# Binding a DUF1877 protein, one variant at a time

A tryptophan ends the chain of our target, a DUF1877 domain-containing protein from Streptomyces, and offers its broad aromatic ring to a 70-residue minibinder. All structures and binding effects here are computed predictions, not measurements.

Target: MSLTSEIFLLREDGSRHILGIEEDTRPDGTDLAGPESWRTKVWGSPSIRRIGARFLPALVDVDDGEVVAPAQIPAFLDEIALVRAESTRLATETCTPDRTVEQHTRHIESRLDGIEASARYAQRLGAGLLIW

Starting binder: QDYEDISDEELEALLDKFSDKEYYKDKGGKKISDSEYRKMKRVSKRFKNGEISKKQAYLKLVLFVKEYLQ

Backbone model:
């Protein structure tokens, strides 16, 4: 199973409406946020926390992660840029023996591209983002 | 697979069953991690809270069952 980014609108009562497939106009694959193991091994890792990421670890918490509220999307985009600037360091510290650091870096950067596009999509809608 | 006449109550019951770690102890299939159980618990919670539709919840359930029970 893969981690996926989901887009939500807030209802008047504060509950969330998570966009369904008919409502979501993101290009196919934009929602992909990495394999399920990355919940703890990349986005929730000690390495990403040392880089200074706060949203990504909270989004992937094993006990039902937090969300990025619509007002927080700009700060989340700043964090994505921070993590991208440190992507080689993150990849080096989280790499498994089955791949090179360069391969892992490219995979992390590819998933950051999708997460960034999803955050910008949420921003255009006045929506929030969560990772499943 | 044909998405038809499952009621909301039937879907909730299935989600409760497959989010229960005890259900898997005697099945002999793939070992399910805590992260994967919690993912199904999240599906159940979000459906009950009205955050996802019946179709969304059903699709996530089918994918989970296919991955871990077959």
């Amino acid at each position: 199973m893969s981690l996926t980014s989901e887009i939500f609108l807030l209802r008047e009562d504060g509950s969330r409406h998570i966009l369904g497939i008919e409502e979501d106009t993101r290009p196919d694959g934009t929602d992909l946020a990495g394999p399920e193991s990355w919940r703890t091994k990349v986005w929730g890792s000690p390495s990403i926390r040392r880089i200074g990421a706060r949203f990504l670890p909270a989004l992937v918490d094993v006990d039902d992660g937090e969300v990025v509220a619509p007002a927080q999307i700009p700060a989340f985009l700043d964090e994505i840029a921070l993590v991208r600037a440190e992507s080689t360091r993150l990849a080096t510290e989280t790499c498994t023996p089955d791949r090179t650091v360069e391969q892992h870096t490219r995979h992390i950067e590819s998933r950051l591209d999708g997460i960034e596009a999803s955050a910008r999509y949420a921003q255009r809608l006045g929506a929030g983002l969560l990772i499943w | 697979q044909d998405y038809e006449d499952i009621s909301d109550e039937e879907l909730e019951a299935l989600l409760d069953k497959f989010s229960d770690k005890e259900y898997y102890k005697d099945k002999g299939g793939k070992k399910i991690s805590d992260s994967e159980y919690r993912k199904m618990k999240r599906v159940s919670k979000r459906f009950k809270n009205g955050e996802i539709s019946k179709k969304q919840a059903y699709l996530k359930l089918v994918l989970f069952v296919k991955e871990y029970l077959q």

Every replacement is in the binder, and each variant is compared with the template, the best design so far.

## Gln56Leu and Lys60Arg

In helix 4, Gln56 hydrogen-bonds to the target's Leu19 backbone, while Lys60 pairs with its Glu6 and lies against its Trp132. Can leucine and arginine take over?

The variant ranks lower and has no reliable pose. Leucine's side chain cannot hydrogen-bond and arginine is bulkier, so either could be responsible.

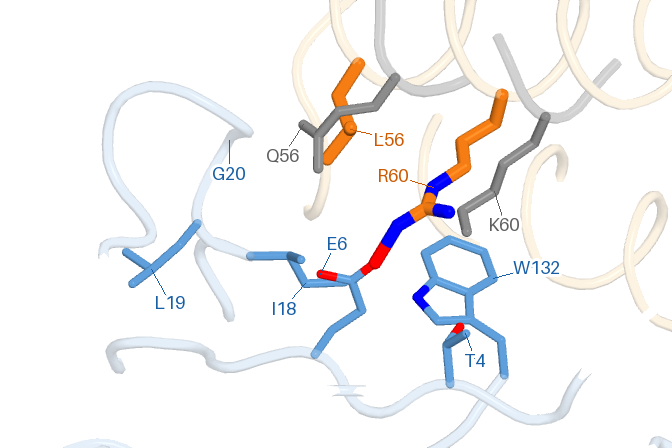
Gln56Leu and Lys60Arg by the target's Glu6, Leu19 and Trp132, with old side chains gray, new ones orange and target residues blue. Dashes in these pictures mark polar contacts in a single prediction; the description keeps to bonds found in a majority of the models.

## Val43Ala and Arg46Phe

Both helix 3 residues touch the target's Trp132, and Arg46 sits near its Arg16. What do a smaller side chain and a ring bring?

They bring a predicted gain, and this variant becomes the template. Ala43 only grazes Trp132, while Phe46 packs against the target's Ile18, Leu130 and Trp132. Covering this hydrophobic patch and removing a charge repulsion probably help, though neither replacement is tested alone.

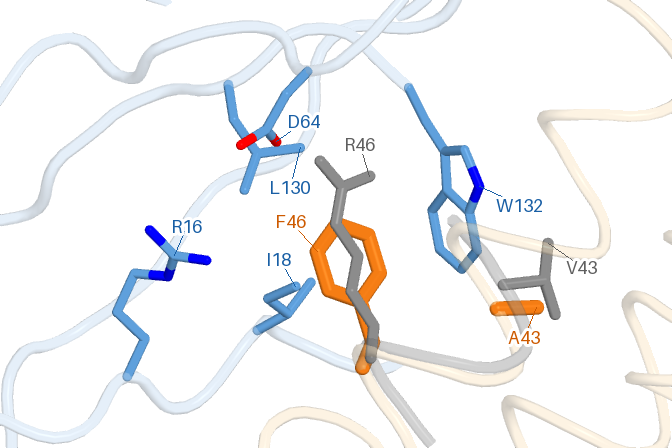
Val43Ala and Arg46Phe near the target's Arg16, Ile18, Leu130 and Trp132.

## Ala43Met, Phe46Ser and Lys60Ile

All three old residues meet the target's Trp132, Ala43 only faintly. Can their bulk be redistributed?

The predicted loss is large, with no dependable pose. Serine probably leaves the patch uncovered, but the other replacements may contribute.

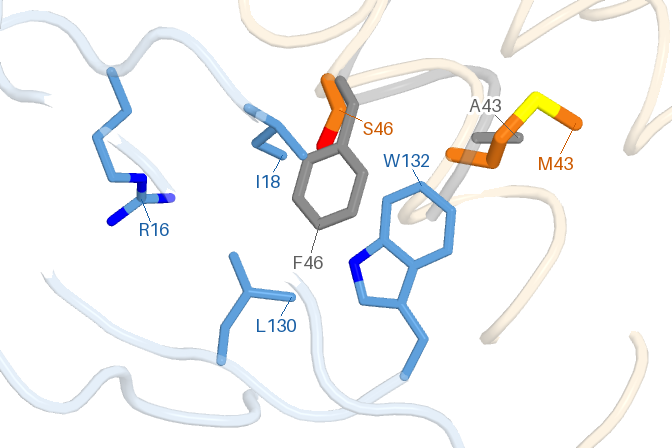
Ala43Met and Phe46Ser near the target's Ile18, Leu130 and Trp132.

## Ser35Tyr and Ala43Ser

In helix 3, Ser35 touches the target's Glu36, and Ala43 brushes its Trp132. How do tyrosine and serine fare?

The predicted effect is negative. Tyr35 adds contact with the target's Met1, but the binder's Tyr68 loses it, suggesting contacts are merely traded.

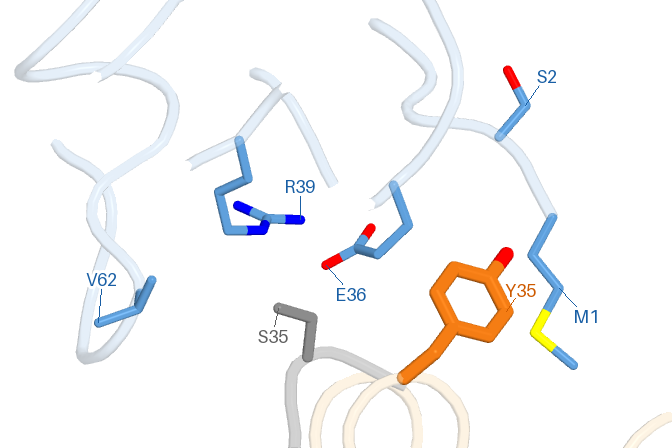
Ser35Tyr near the target's Met1 and Glu36.

## Glu36Asp and Lys60Tyr

The binder's Glu36 skims the target's Met1 and Glu36, while Lys60 rests on its Trp132. Do a shorter acid and another ring fit?

This variant ranks far lower, and its placement is uncertain. Tyrosine may crowd the tryptophan, though aspartate's share is unknown.

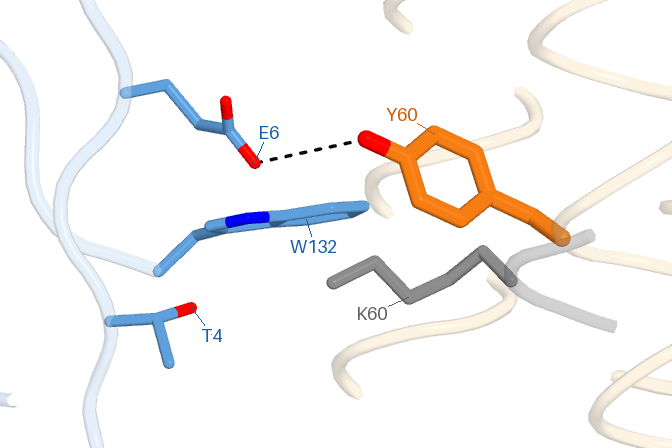
Lys60Tyr near the target's Thr4, Glu6 and Trp132.

## Glu51Pro

Glu51, in a loop, forms a salt bridge with the target's Arg16 and a backbone hydrogen bond with its Ile18. What does proline do here?

It causes a large predicted loss, and no convincing pose emerges. Proline lacks both the charge and a backbone NH, which probably undoes this attachment.

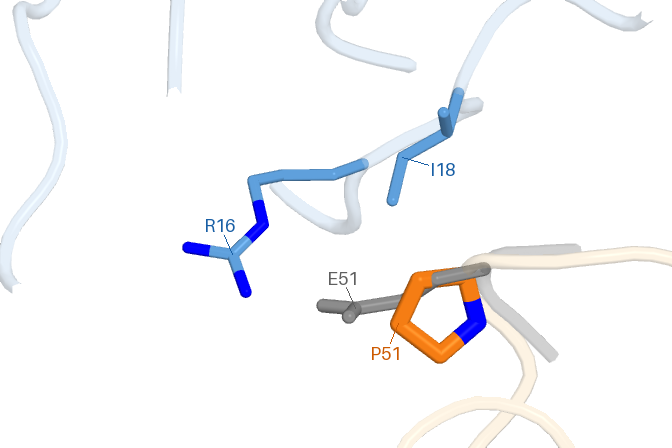
Glu51Pro, laid onto the earlier design's pose, beside the target's Arg16 and Ile18.

## Ala43Tyr, Phe46Met and Tyr68Asn

Ala43 and Phe46 face the target's Trp132, while Tyr68, in helix 4, holds its Met1. Can the rings be rearranged?

The variant ranks much lower, without a trustworthy pose. Tyrosine may be too large at 43, but three simultaneous replacements obscure the cause.

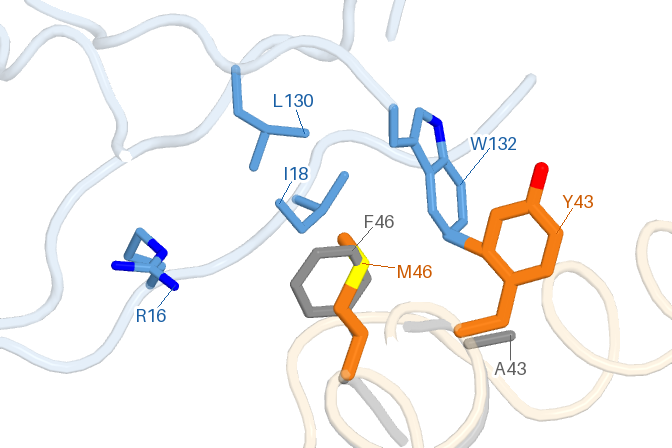
Ala43Tyr and Phe46Met near the target's Ile18, Leu130 and Trp132.

## Phe64Lys

Phe64, in helix 4, only brushes the target's Met1. Does its identity matter?

The predicted effect is strongly negative. Lys64 makes equally faint contact, and the binder's Tyr68 loses Met1. The ring may support the binder's own packing, which a charged chain would do poorly.

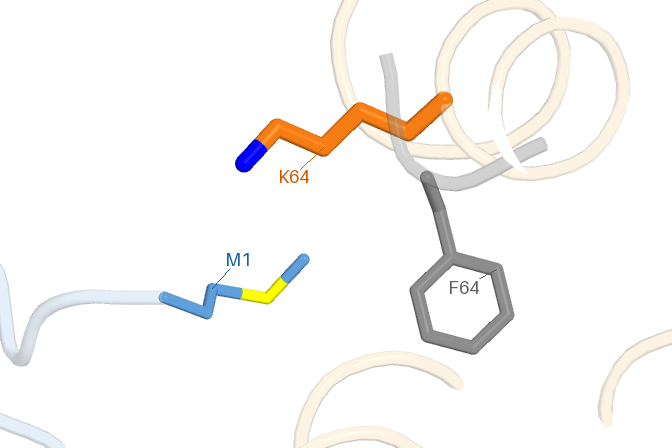
Phe64Lys beside the target's Met1.

## Glu51Met

Glu51 engages the target's Arg16 and Ile18. Is a flexible, neutral side chain enough?

Methionine ranks far lower and yields no reliable pose. Unlike proline, it keeps the backbone NH, so the missing charge is the likely shared problem.

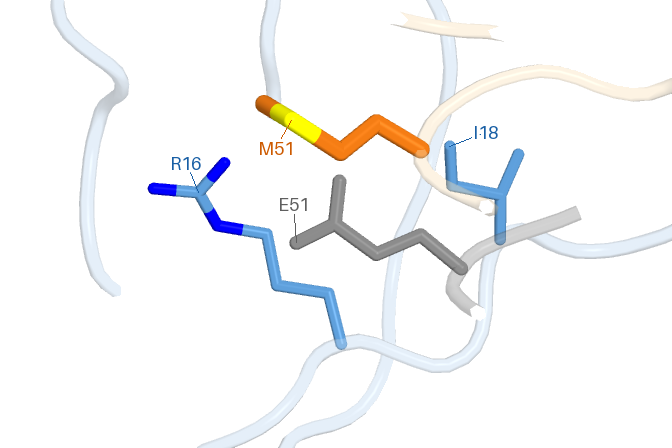
Glu51Met beside the target's Arg16 and Ile18.

## Ser35Ala and Leu59Tyr

Ser35 touches the target's Glu36, and Leu59, in helix 4, grazes its Ile21. What if one shrinks and the other grows?

A predicted loss follows. Ala35 keeps its contact, while Tyr59 makes no lasting one. Losing serine's hydroxyl or disturbing helix packing might explain it.

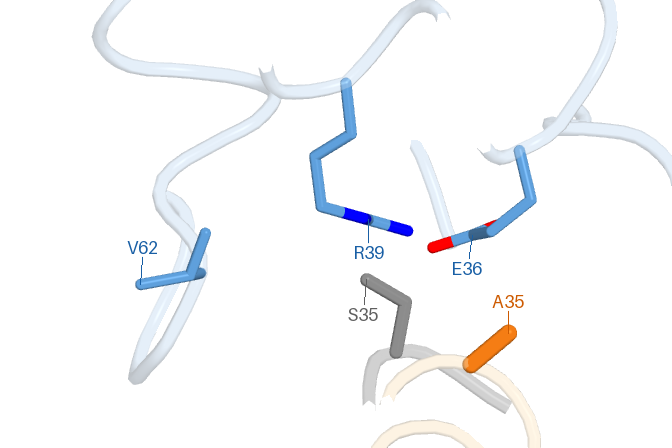
Ser35Ala near the target's Glu36 and Arg39.

## Arg38Tyr and Lys39Ala

In helix 3, Arg38 pairs with the target's Asp63. Lys39 pairs with its Glu36 and hydrogen-bonds to its Ser2 and Trp132 backbones. Can neutral residues serve?

The predicted loss is large. Tyr38 packs against the target's Arg39 and Val62, and Ala39 retains only a backbone bond to Trp132. Both salt bridges vanish, a likely cause.

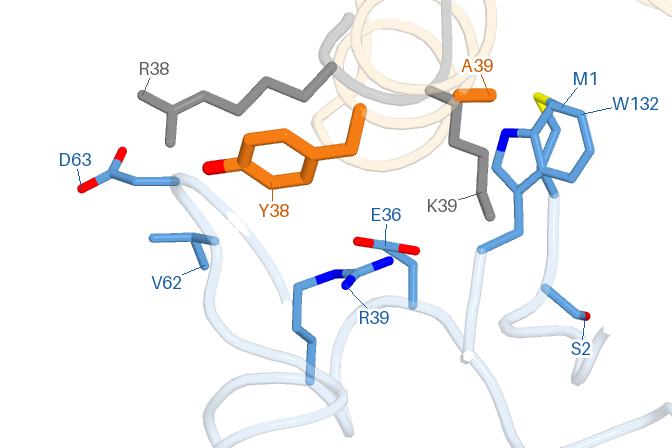
Arg38Tyr and Lys39Ala near the target's Ser2, Glu36, Asp63 and Trp132.

## Ser33Phe, Glu51Asp and Glu67Leu

Loop residue Ser33 has no stable target contact. Glu51 pairs with the target's Arg16, and Glu67, in helix 4, hydrogen-bonds to its Met1 backbone. How does this trio fare?

It ranks lower. Asp51 preserves glutamate's contacts, and Phe33 finds none. Leu67 still touches Met1 but loses the hydrogen bond, a possible cost.

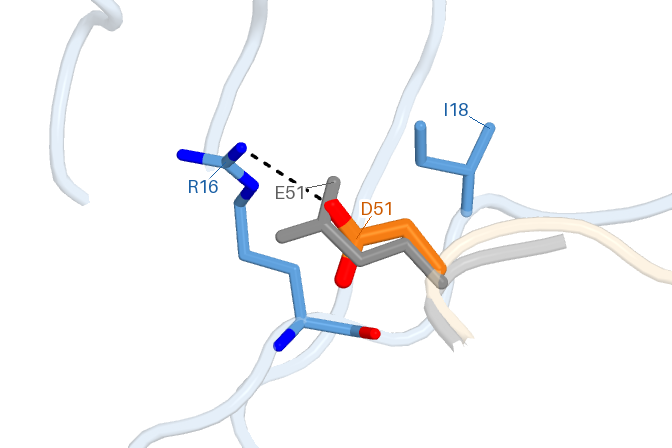
Glu51Asp beside the target's Arg16 and Ile18.

## Gly29Ile

Gly29 lies in a loop with no persistent target contact. Does adding a branched side chain matter?

The ranking is essentially unchanged, so the template stays. Ile29 also stays clear of the target, which may explain the tolerance.

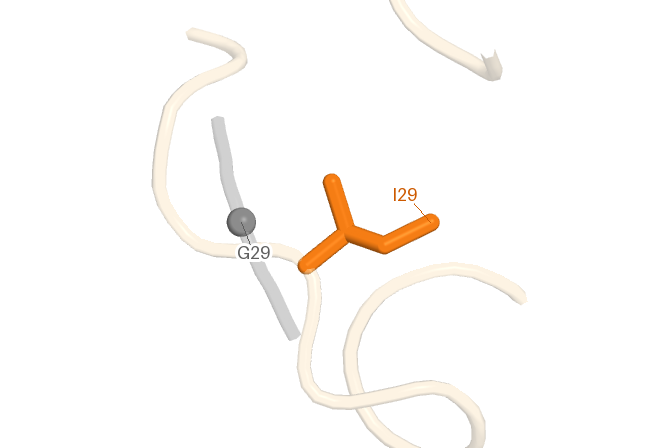
Gly29Ile, with the old binder laid onto the new pose and no target residue close enough to draw.

## Lys39His and Glu51Asp

Lys39 reaches the target's Ser2, Glu36 and Trp132, and Glu51 its Arg16. Can shorter side chains manage?

The predicted effect is strongly negative, and the pose is uncertain. Asp51 kept its contacts earlier, so suspicion falls on histidine, which is mostly neutral and lacks lysine's reach.

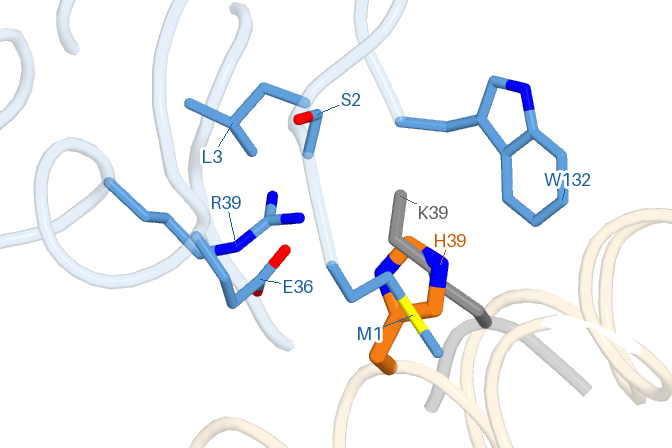
Lys39His near the target's Ser2, Glu36 and Trp132.

## Lys55Glu, Gln56Lys and Tyr68Asn

Along helix 4, Lys55 pairs with the target's Glu22, Gln56 bonds to its Ile18 and Leu19 backbones, and Tyr68 holds its Met1. What happens when the charges shift and the ring goes?

The variant ranks higher and becomes the template. Glu55 touches the target's Ile21, and Asn68 scarcely reaches Met1. Lys56 keeps the Leu19 bond and adds salt bridges to the target's Glu6 and Asp24. These may drive the gain, though no variant isolates them.

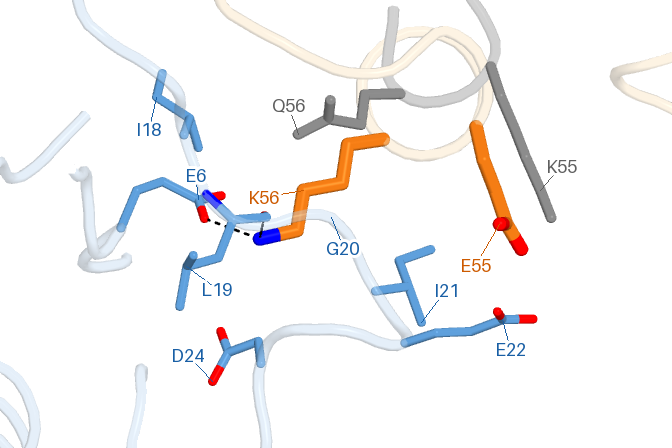
Lys55Glu and Gln56Lys near the target's Glu6, Leu19, Ile21, Glu22 and Asp24.

## Tyr37Arg

Tyr37, in helix 3, has no lasting target contact. Will arginine make a difference?

The predicted effect is positive, and the template now carries Arg37. It makes no stable target contact either. The binder's Glu36 newly touches the target's Glu36, but the contacts do not explain the gain.

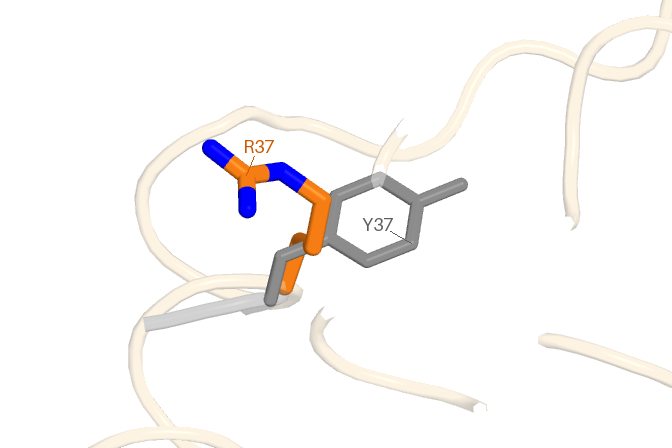
Tyr37Arg, with no target residue close enough to draw.

## Ser35Gln, Glu36Lys and Glu67Leu

Ser35 hydrogen-bonds to the target's Glu36, while the binder's Glu36 and Glu67 bond to the target's Met1 backbone. Can glutamine, lysine and leucine match them?

The result is a predicted loss. Gln35 and Leu67 still touch the target, and Lys36 hardly does. All three hydrogen bonds disappear, which probably matters.

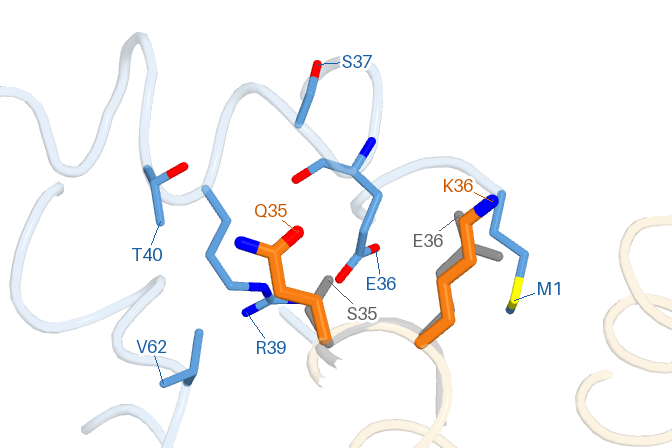
Ser35Gln and Glu36Lys near the target's Met1, Glu36 and Arg39.

## What this target wants

The best design carries Tyr37Arg, Val43Ala, Arg46Phe, Lys55Glu, Gln56Lys and Tyr68Asn. It ranks far higher than the start, with a confidently predicted interface.

Final binder: QDYEDISDEELEALLDKFSDKEYYKDKGGKKISDSERRKMKRASKFFKNGEISKEKAYLKLVLFVKENLQ

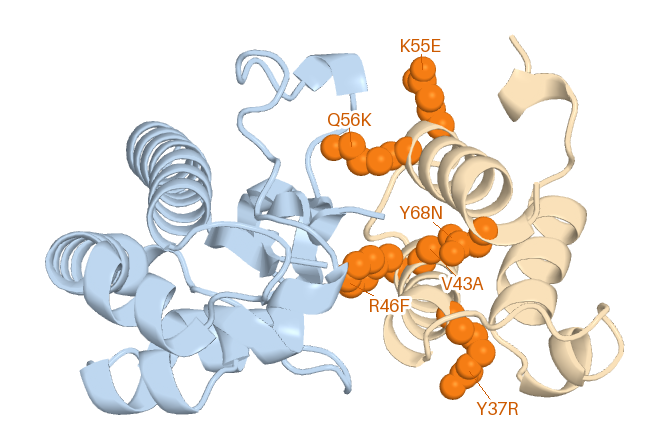
The final complex, with the target pale blue, the binder pale orange and side chains that differ from the start as orange spheres.

The predictions favor hydrophobic cover for the target's Ile18, Leu130 and Trp132, provided by the binder's Phe46 and Ile52, with small Ala43 and the chain of Lys60 beside the tryptophan.

Around this patch, they favor matched charges: binder Arg38, Lys39, Lys45 and Lys56 facing the target's Asp63, Glu36, Asp64 and Glu6, respectively, and binder Glu51 facing its Arg16. The binder's Ser35 supplies a hydrogen bond to the target's Glu36, while binder Glu36, Phe64 and Glu67 surround the target's Met1. Arg37 is favored for unclear reasons.

The clearest things to avoid are removing the acid at binder position 51 and putting lysine at 64. Bulk at 43 and replacements of Lys39, Phe46 or Lys60 also rank lower, though that evidence comes only from combined changes.